The target is a bacterial acyl-CoA thioesterase, an enzyme that hydrolyses thioesters of coenzyme A. The site spans an exposed strand edge, a neighbouring helix and several surrounding loops.

Target sequence: MKYYKISHLVKSEDLNHHGTLFAGRSAEWLVEAAFVAAASQHGRPQDVLCVNIHGFTFTKPVQKGDIITFYSRVAKVGTTSITVYVKVMSEIHGTTHVDGYLTFVCVEPDTKRKRPHGIVMDETTDEEEIQIRQRAETLSH

Starting design, a 66-residue minibinder: MTLVERYAERFERILENLADSATLEFNYDFDDDDDSFTAEDLIEDALRQGRPNAAALAAYAYLRLN

Here is the predicted structure of the unmutated complex.
Amino acid sequence: MKYYKISHLVKSEDLNHHGTLFAGRSAEWLVEAAFVAAASQHGRPQDVLCVNIHGFTFTKPVQKGDIITFYSRVAKVGTTSITVYVKVMSEIHGTTHVDGYLTFVCVEPDTKRKRPHGIVMDETTDEEEIQIRQRAETLSH
Amino acid sequence: MTLVERYAERFERILENLADSATLEFNYDFDDDDDSFTAEDLIEDALRQGRPNAAALAAYAYLRLN
Repeated sequence: MKYYKISHLVKSEDLNHHGTLFAGRSAEWLVEAAFVAAASQHGRPQDVLCVNIHGFTFTKPVQKGDIITFYSRVAKVGTTSITVYVKVMSEIHGTTHVDGYLTFVCVEPDTKRKRPHGIVMDETTDEEEIQIRQRAETLSH
Repeated sequence: MTLVERYAERFERILENLADSATLEFNYDFDDDDDSFTAEDLIEDALRQGRPNAAALAAYAYLRLN
């Protein structure tokens, strides 16, 4: 599945009282990045709802002036659900901060009822993507 | 204020108070094959399961991201 990419500069207003990126801001950017992947694959931004975050632990502090990039791709589809993998990397340091999964459900824009989305996973021979998909299959919702 | 608006604000408050080393985990059980539920039903279902933080996530996504 296609990777989507969003980058953020870490600014003074994004910092906690220790002078590192506030965890709440990271979480907000994380949900946004995952939403981009789900909504773009579905093609209608009003048609998806985030229902699960499958555990993300932010263990490495992120400093002011860093540029963090959220790489997201659909890793699993159910009938109405879309599970997205997100990897968060520092562009300045070239390091991975965290990765994990979020799940969205597809809804009709007018009725807001859950609906089948019709998205089908493509074929892949990339070993990293296969591992990402296999891990997604172990998640419960 | 509506139920959905209240829980979207709850999610925003959760983020404001999130500890720096916290694990983000917001989960509830839903039926992927059941297409009779609305977005509001999903939020209420999370509440019935005793998962107000998952209800907050869904409400936030519904109002702020759509």

Every structure and binding outcome here comes from computation, and none has been measured. All mutations are in the binder, and each mutant is made from, and compared with, the best design so far.

## Mutant 1: S21E

S21, in the loop before the binder's strand, only grazes target T57 and F58. What is S21E predicted to do to binding?

Result: It weakens predicted binding, and S21 stays. The glutamate makes only faint contact with target F58 and T59, so the contacts offer no clear explanation.

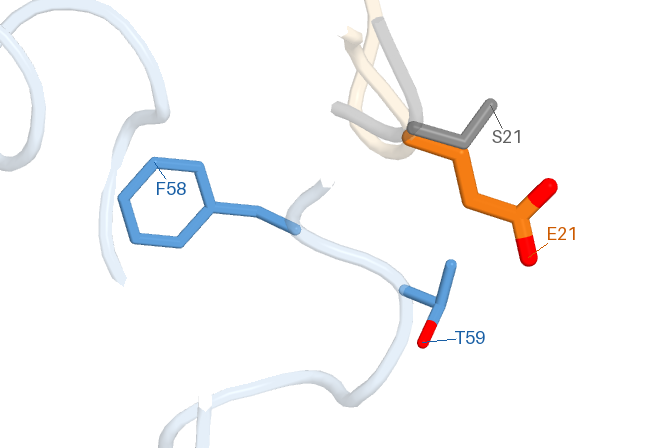
S21E near target F58 and T59, with the old side chain gray, the new one orange and target residues blue. Here and below, any dashes link polar atoms that lie close in one sampled model; the text counts only contacts that most of the models share.

## Mutant 2: Y62E

Y62, in the binder's third helix, rests against target L49 and K112. Is Y62E expected to raise or lower affinity?

Result: It is expected to lower affinity sharply and is dropped. No reliable bound structure emerges. A charged carboxylate is probably a poor cover for the nonpolar target L49.

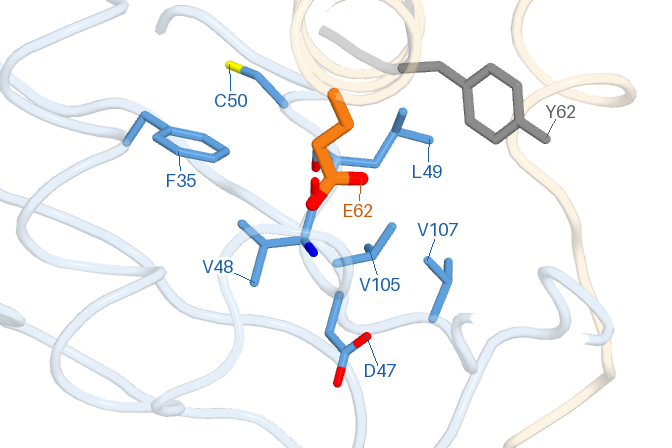
Y62E overlaid on the earlier design's pose, near target F35, L49 and C50.

## Mutant 3: D35E

Binder loop residue D35 lightly brushes the target loop from R113 to P116. How would you characterise the binding outcome of D35E?

Result: Predicted binding improves, and D35E is carried forward. The glutamate packs against target P116, although binder Y62 loses contact with target L49, and binder L65 with target F35. The extra methylene probably adds useful reach while keeping the charge.

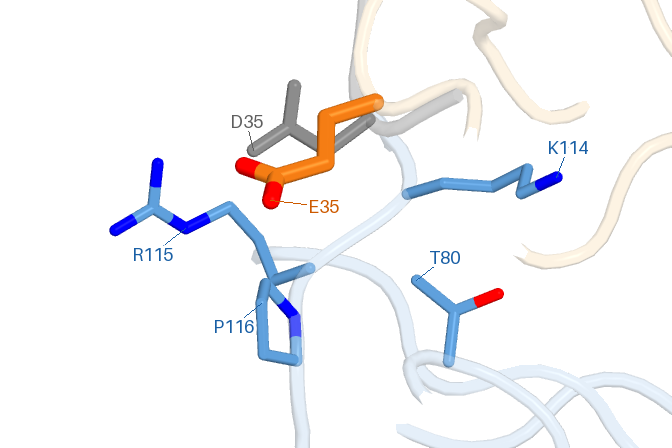
D35E with target T80, K114, R115 and P116.

## Mutant 4: Y62E alongside E35

With E35 in the binder, Y62 in the third helix leans on target K112. Is there any binding benefit from Y62E now?

Result: None. It is again a large predicted liability, with no dependable pose, and Y62 stays. Any attraction to the target lysine apparently cannot replace the packing of the ring.

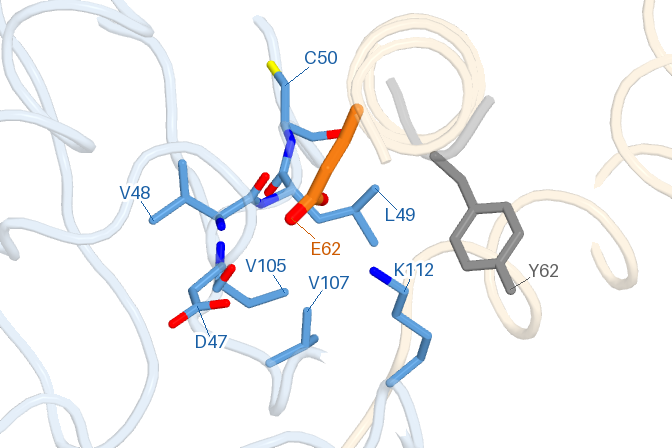
Y62E overlaid on the earlier design's pose, near target L49, V107 and K112.

## Mutant 5: D32L

Binder loop residue D32 hydrogen-bonds to the backbone of target T79, T80 and S81, and to the hydroxyls of the latter two. Does D32L make the binder bind better?

Result: No, it is predicted to bind far worse, so D32 stays. The binder cannot be placed with confidence. Leucine is similar in shape, but its side chain cannot accept hydrogen bonds, which likely leaves this polar target loop unsatisfied.

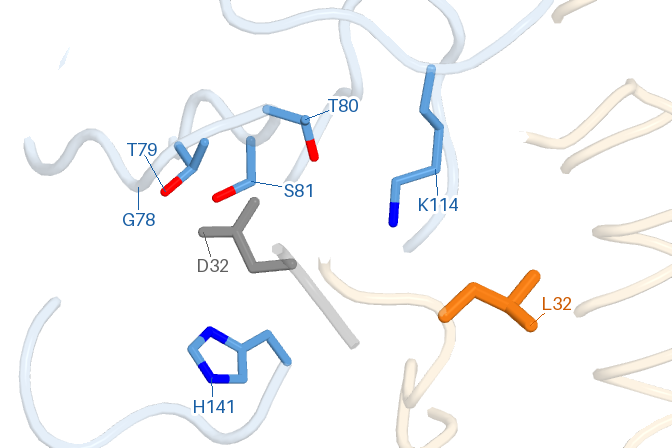
D32L overlaid on the earlier design's pose, near target G78, T79, T80 and S81.

## Mutant 6: Y28N

Y28, in the loop after the binder's strand, lies against target V51 and has a backbone hydrogen bond to target N52. Does Y28N give a better, worse or equivalent binder?

Result: A far worse binder by prediction, and Y28 is kept. No trustworthy pose remains. Asparagine could still make the backbone bond, so the loss of the ring's nonpolar surface is the likelier cause.

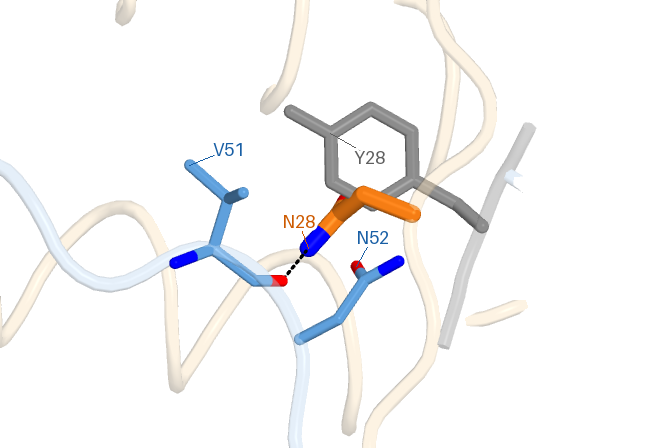
Y28N with target V51 and N52.

## Mutant 7: N27S

N27, just past the binder's strand, skims target N52, I53 and H54. What does N27S do to binding?

Result: It weakens modelled binding and is set aside. Serine packs against target N52, and binder E25 gains contacts with target H54 and G55. However, binder Y28 loses its packing with target V51, as does binder D32 with target S81, and these losses may outweigh the gains.

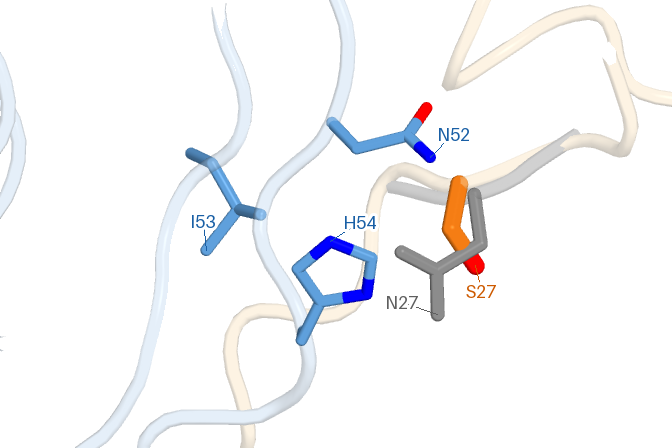
N27S with target N52, I53 and H54.

## Mutant 8: Y60I

Y60, in the binder's third helix, has only marginal contact with target E28. Is Y60I expected to enhance or reduce affinity?

Result: It is expected to reduce affinity greatly, and Y60 stays. The complex is no longer reliably modelled. So light a contact does not explain this, though the tyrosine may support the binder's own fold.

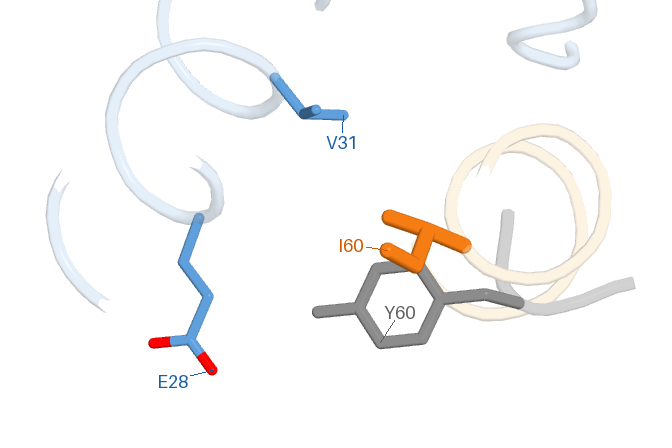
Y60I overlaid on the earlier design's pose, near target E28 and V31.

## Mutant 9: L24Y

L24, in the binder's strand, nestles against target A27 and F58 while its backbone pairs with target G55 and F56. How would you describe binding after L24Y?

Result: Predicted binding is severely impaired, with no convincing pose, and L24 is retained. Tyrosine is probably too bulky or too polar for this nonpolar recess and may disrupt the strand pairing.

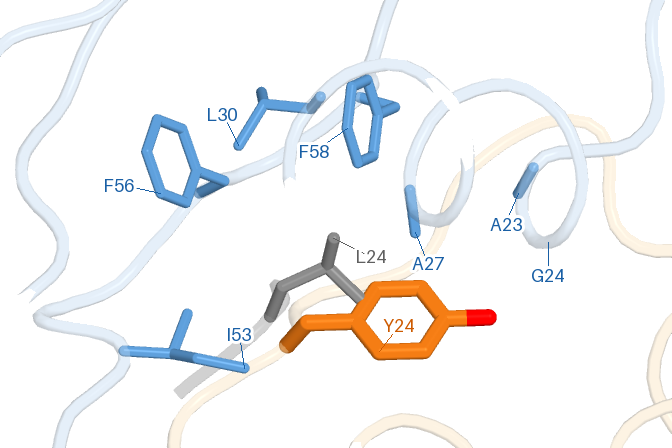
L24Y with target A27, I53, F56 and F58.

## Mutant 10: T23V

T23, also in the binder's strand, hydrogen-bonds to target T57. Does T23V bring any binding benefit?

Result: None. It is a predicted liability, and T23 stays. Valine touches target T57 but lacks the hydroxyl to bond with it. That bond seems to matter, since new hydrogen bonds from binder N27 to target I53 and H54 do not rescue the mutant.

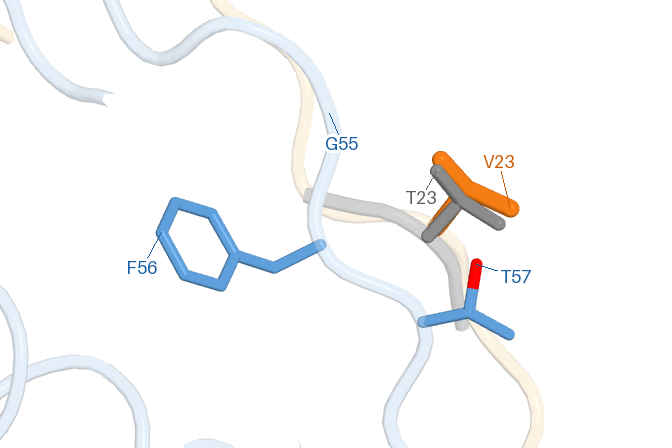
T23V with target G55, F56 and T57.

## Mutant 11: A61T

A61, in the binder's third helix, sits against target L49 and C50. Does A61T make the binder hold the target better?

Result: Yes, computed binding goes up, and A61T joins D35E in the best design so far. Threonine keeps the packing and hydrogen-bonds to the backbone of target C50. Binder A58 also gains a backbone bond to that residue, and binder L65 regains target F35. A small hydroxyl-bearing side chain seems to help secure the helix against the target strand.

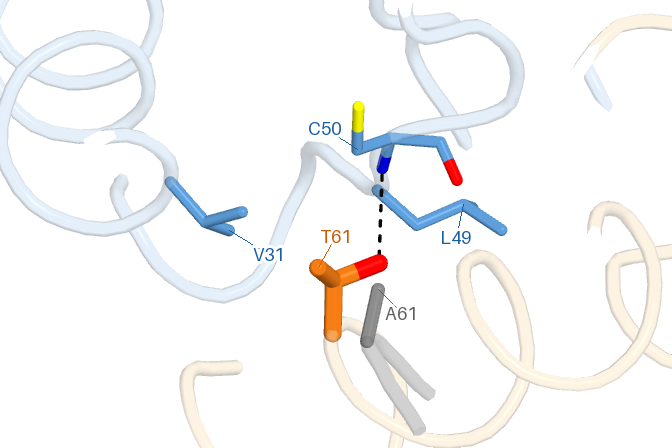
A61T with target V31, L49 and C50.

## Mutant 12: F26I

F26, in the binder's strand, meets target I53 through both packing and backbone hydrogen bonding. Is the F26I mutant better, worse or equivalent?

Result: It is a far better binder by prediction, and F26I is carried forward. Isoleucine keeps the same contacts, while binder L24 shifts from target A27 to I53 and binder E25 settles against target G55. Beta-branched residues favor strands, so isoleucine may let the paired strands fit more snugly.

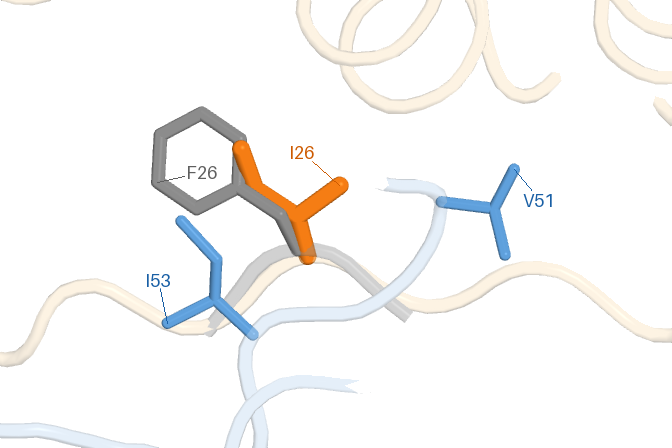
F26I with target V51 and I53.

## Mutant 13: L57V

L57, in the binder's third helix, contacts target V31 and the target strand from C50 to I53. What does L57V do to binding?

Result: Nothing notable. Predicted binding holds steady, and L57 stays. Valine reaches only target C50 and V51, but binder F11 picks up target V31, which may compensate.

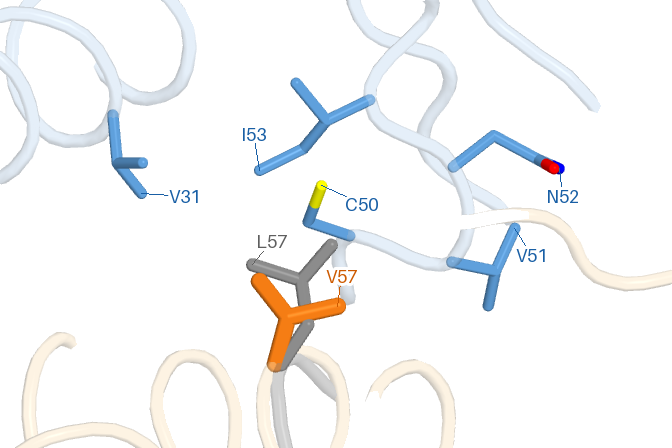
L57V with target V31, C50, V51, N52 and I53.

## Mutant 14: I26Y

Binder strand residue I26 pairs with the backbone of target I53 and packs against it. Is I26Y expected to increase or decrease affinity?

Result: It is expected to decrease affinity, and I26 stays. Tyrosine keeps those contacts, but binder L24 moves from target I53 back to A27. Both aromatic residues rank below isoleucine here, which suggests that a compact, branched shape fits best.

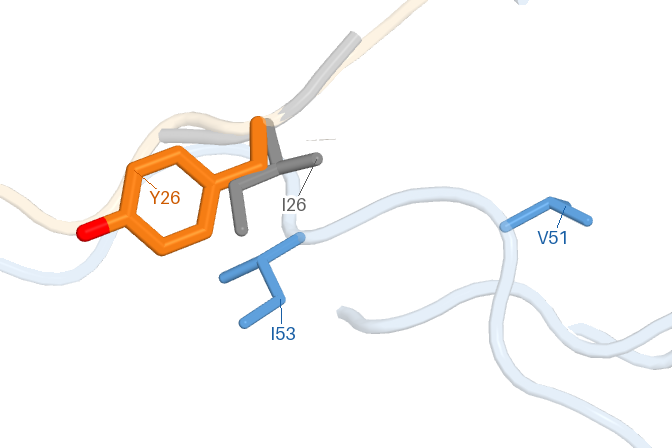
I26Y with target V51 and I53.

## Mutant 15: T61M

T61, in the binder's third helix, touches target C50 and hydrogen-bonds to its backbone. How would you characterise the effect of T61M?

Result: Modelled binding is impaired, and T61 is kept. Methionine reaches target V31 and F35 instead, and binder R64 gains a salt bridge with target E28. These gains apparently do not repay the lost hydrogen bond.

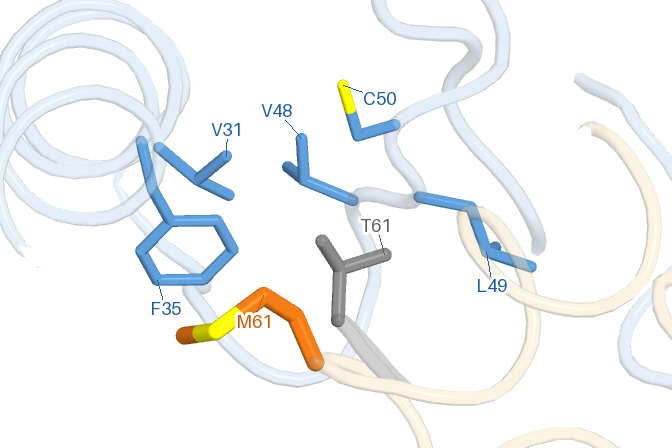
T61M with target V31, F35 and C50.

## Mutant 16: D32F

Binder loop residue D32 hydrogen-bonds to target T79, T80 and S81 and lies against target G78 and H141. Is anything gained from D32F?

Result: No, it is a predicted liability, and D32 stays. Phenylalanine only grazes target T80, although binder F37 gains contact with target V107. As with leucine, a nonpolar side chain seems unable to stand in for the aspartate's hydrogen bonds.

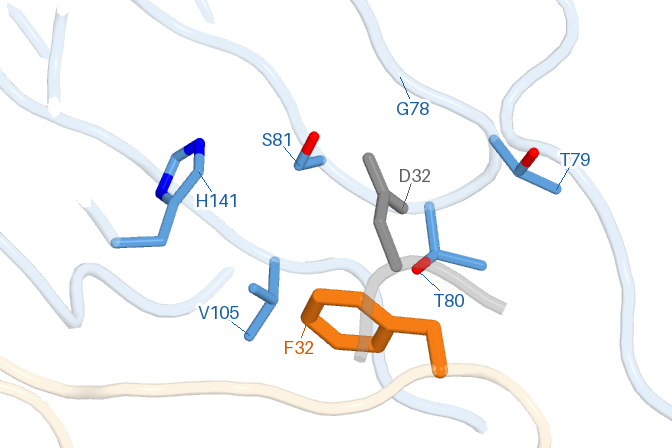
D32F with target G78, T79, T80, S81 and H141.

## Mutant 17: Y62L

In the best design so far, Y62 of the third helix rests on target L49. Does Y62L make the binder bind better?

Result: Yes, predicted binding rises, and Y62L is carried forward. Leucine contacts both target L49 and K112, and binder N66 gains packing against target F35. Set beside the glutamate mutants, this suggests that the position needs nonpolar surface but not an aromatic ring.

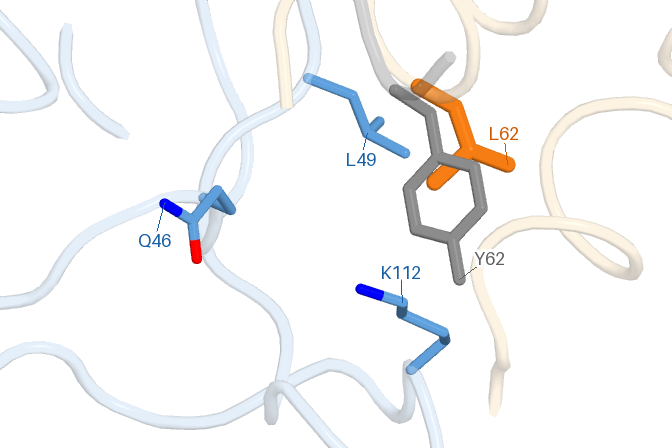
Y62L with target Q46, L49 and K112.

## Mutant 18: A22T

A22, in the loop entering the binder's strand, shares a backbone hydrogen bond with target F58. Does A22T give a better, worse or equivalent binder?

Result: An equivalent one by prediction, so A22 stays. Threonine only brushes target F56, T57 and F58, while binder S21 takes over the backbone bond, which may explain why little changes.

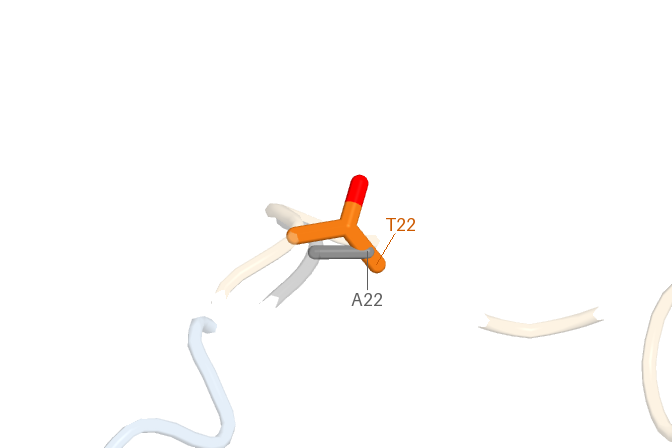
A22T, with no target residue close enough to be drawn.

## Mutant 19: L15F

L15, in the binder's first helix, lies against A27 and E28 of the target helix. What does L15F do to binding?

Result: It weakens predicted binding, and L15 stays. Phenylalanine contacts target A23, G24 and A27, while binder L18 loses target G24 and binder L24 loses target I53. Binder E12 also comes close to the like-charged target E28. The larger ring probably displaces its neighbours.

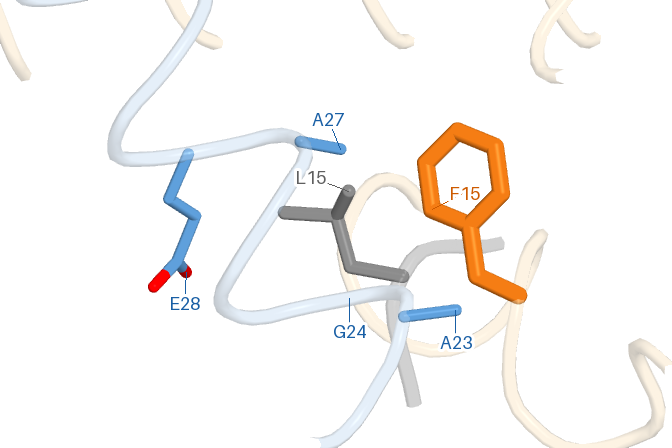
L15F with target A23, G24, A27 and E28.

## The resulting design

The best design overall carries F26I, D35E, A61T and Y62L. It is predicted to bind far better than the starting design, and its interface is modelled with confidence.

Final sequence: MTLVERYAERFERILENLADSATLEINYDFDDDDESFTAEDLIEDALRQGRPNAAALAAYTLLRLN

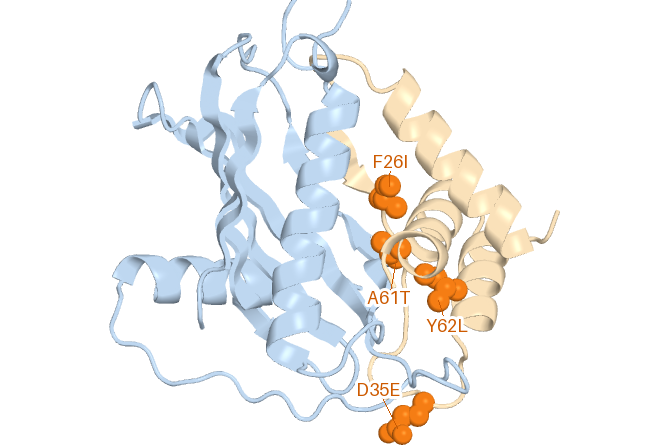
The whole final complex, with the target pale blue, the binder pale orange and the side chains that differ from the start as orange spheres.

## What this target wants

The predictions favor a binder strand that pairs with the target edge from I53 to F58. On the binder, that means threonine at 23 for its hydrogen bond, leucine at 24 and isoleucine at 26, the source of the largest gain. In the following loop, they favor tyrosine at 28 against target V51, aspartate at 32 bonding to target T79 through S81, and glutamate at 35 reaching target P116. In the third helix, they favor threonine at 61 for the backbone of target C50 and leucine at 62 over target L49.

Binder positions 22 and 57 tolerate the modest changes tried. The predictions argue against aromatic rings at binder positions 15, 24 and 26, nonpolar residues at 23 and 32, methionine at 61, and glutamate at 21 or 62. They also favor keeping binder N27 and Y60, showing that a residue with little target contact is not always free to change.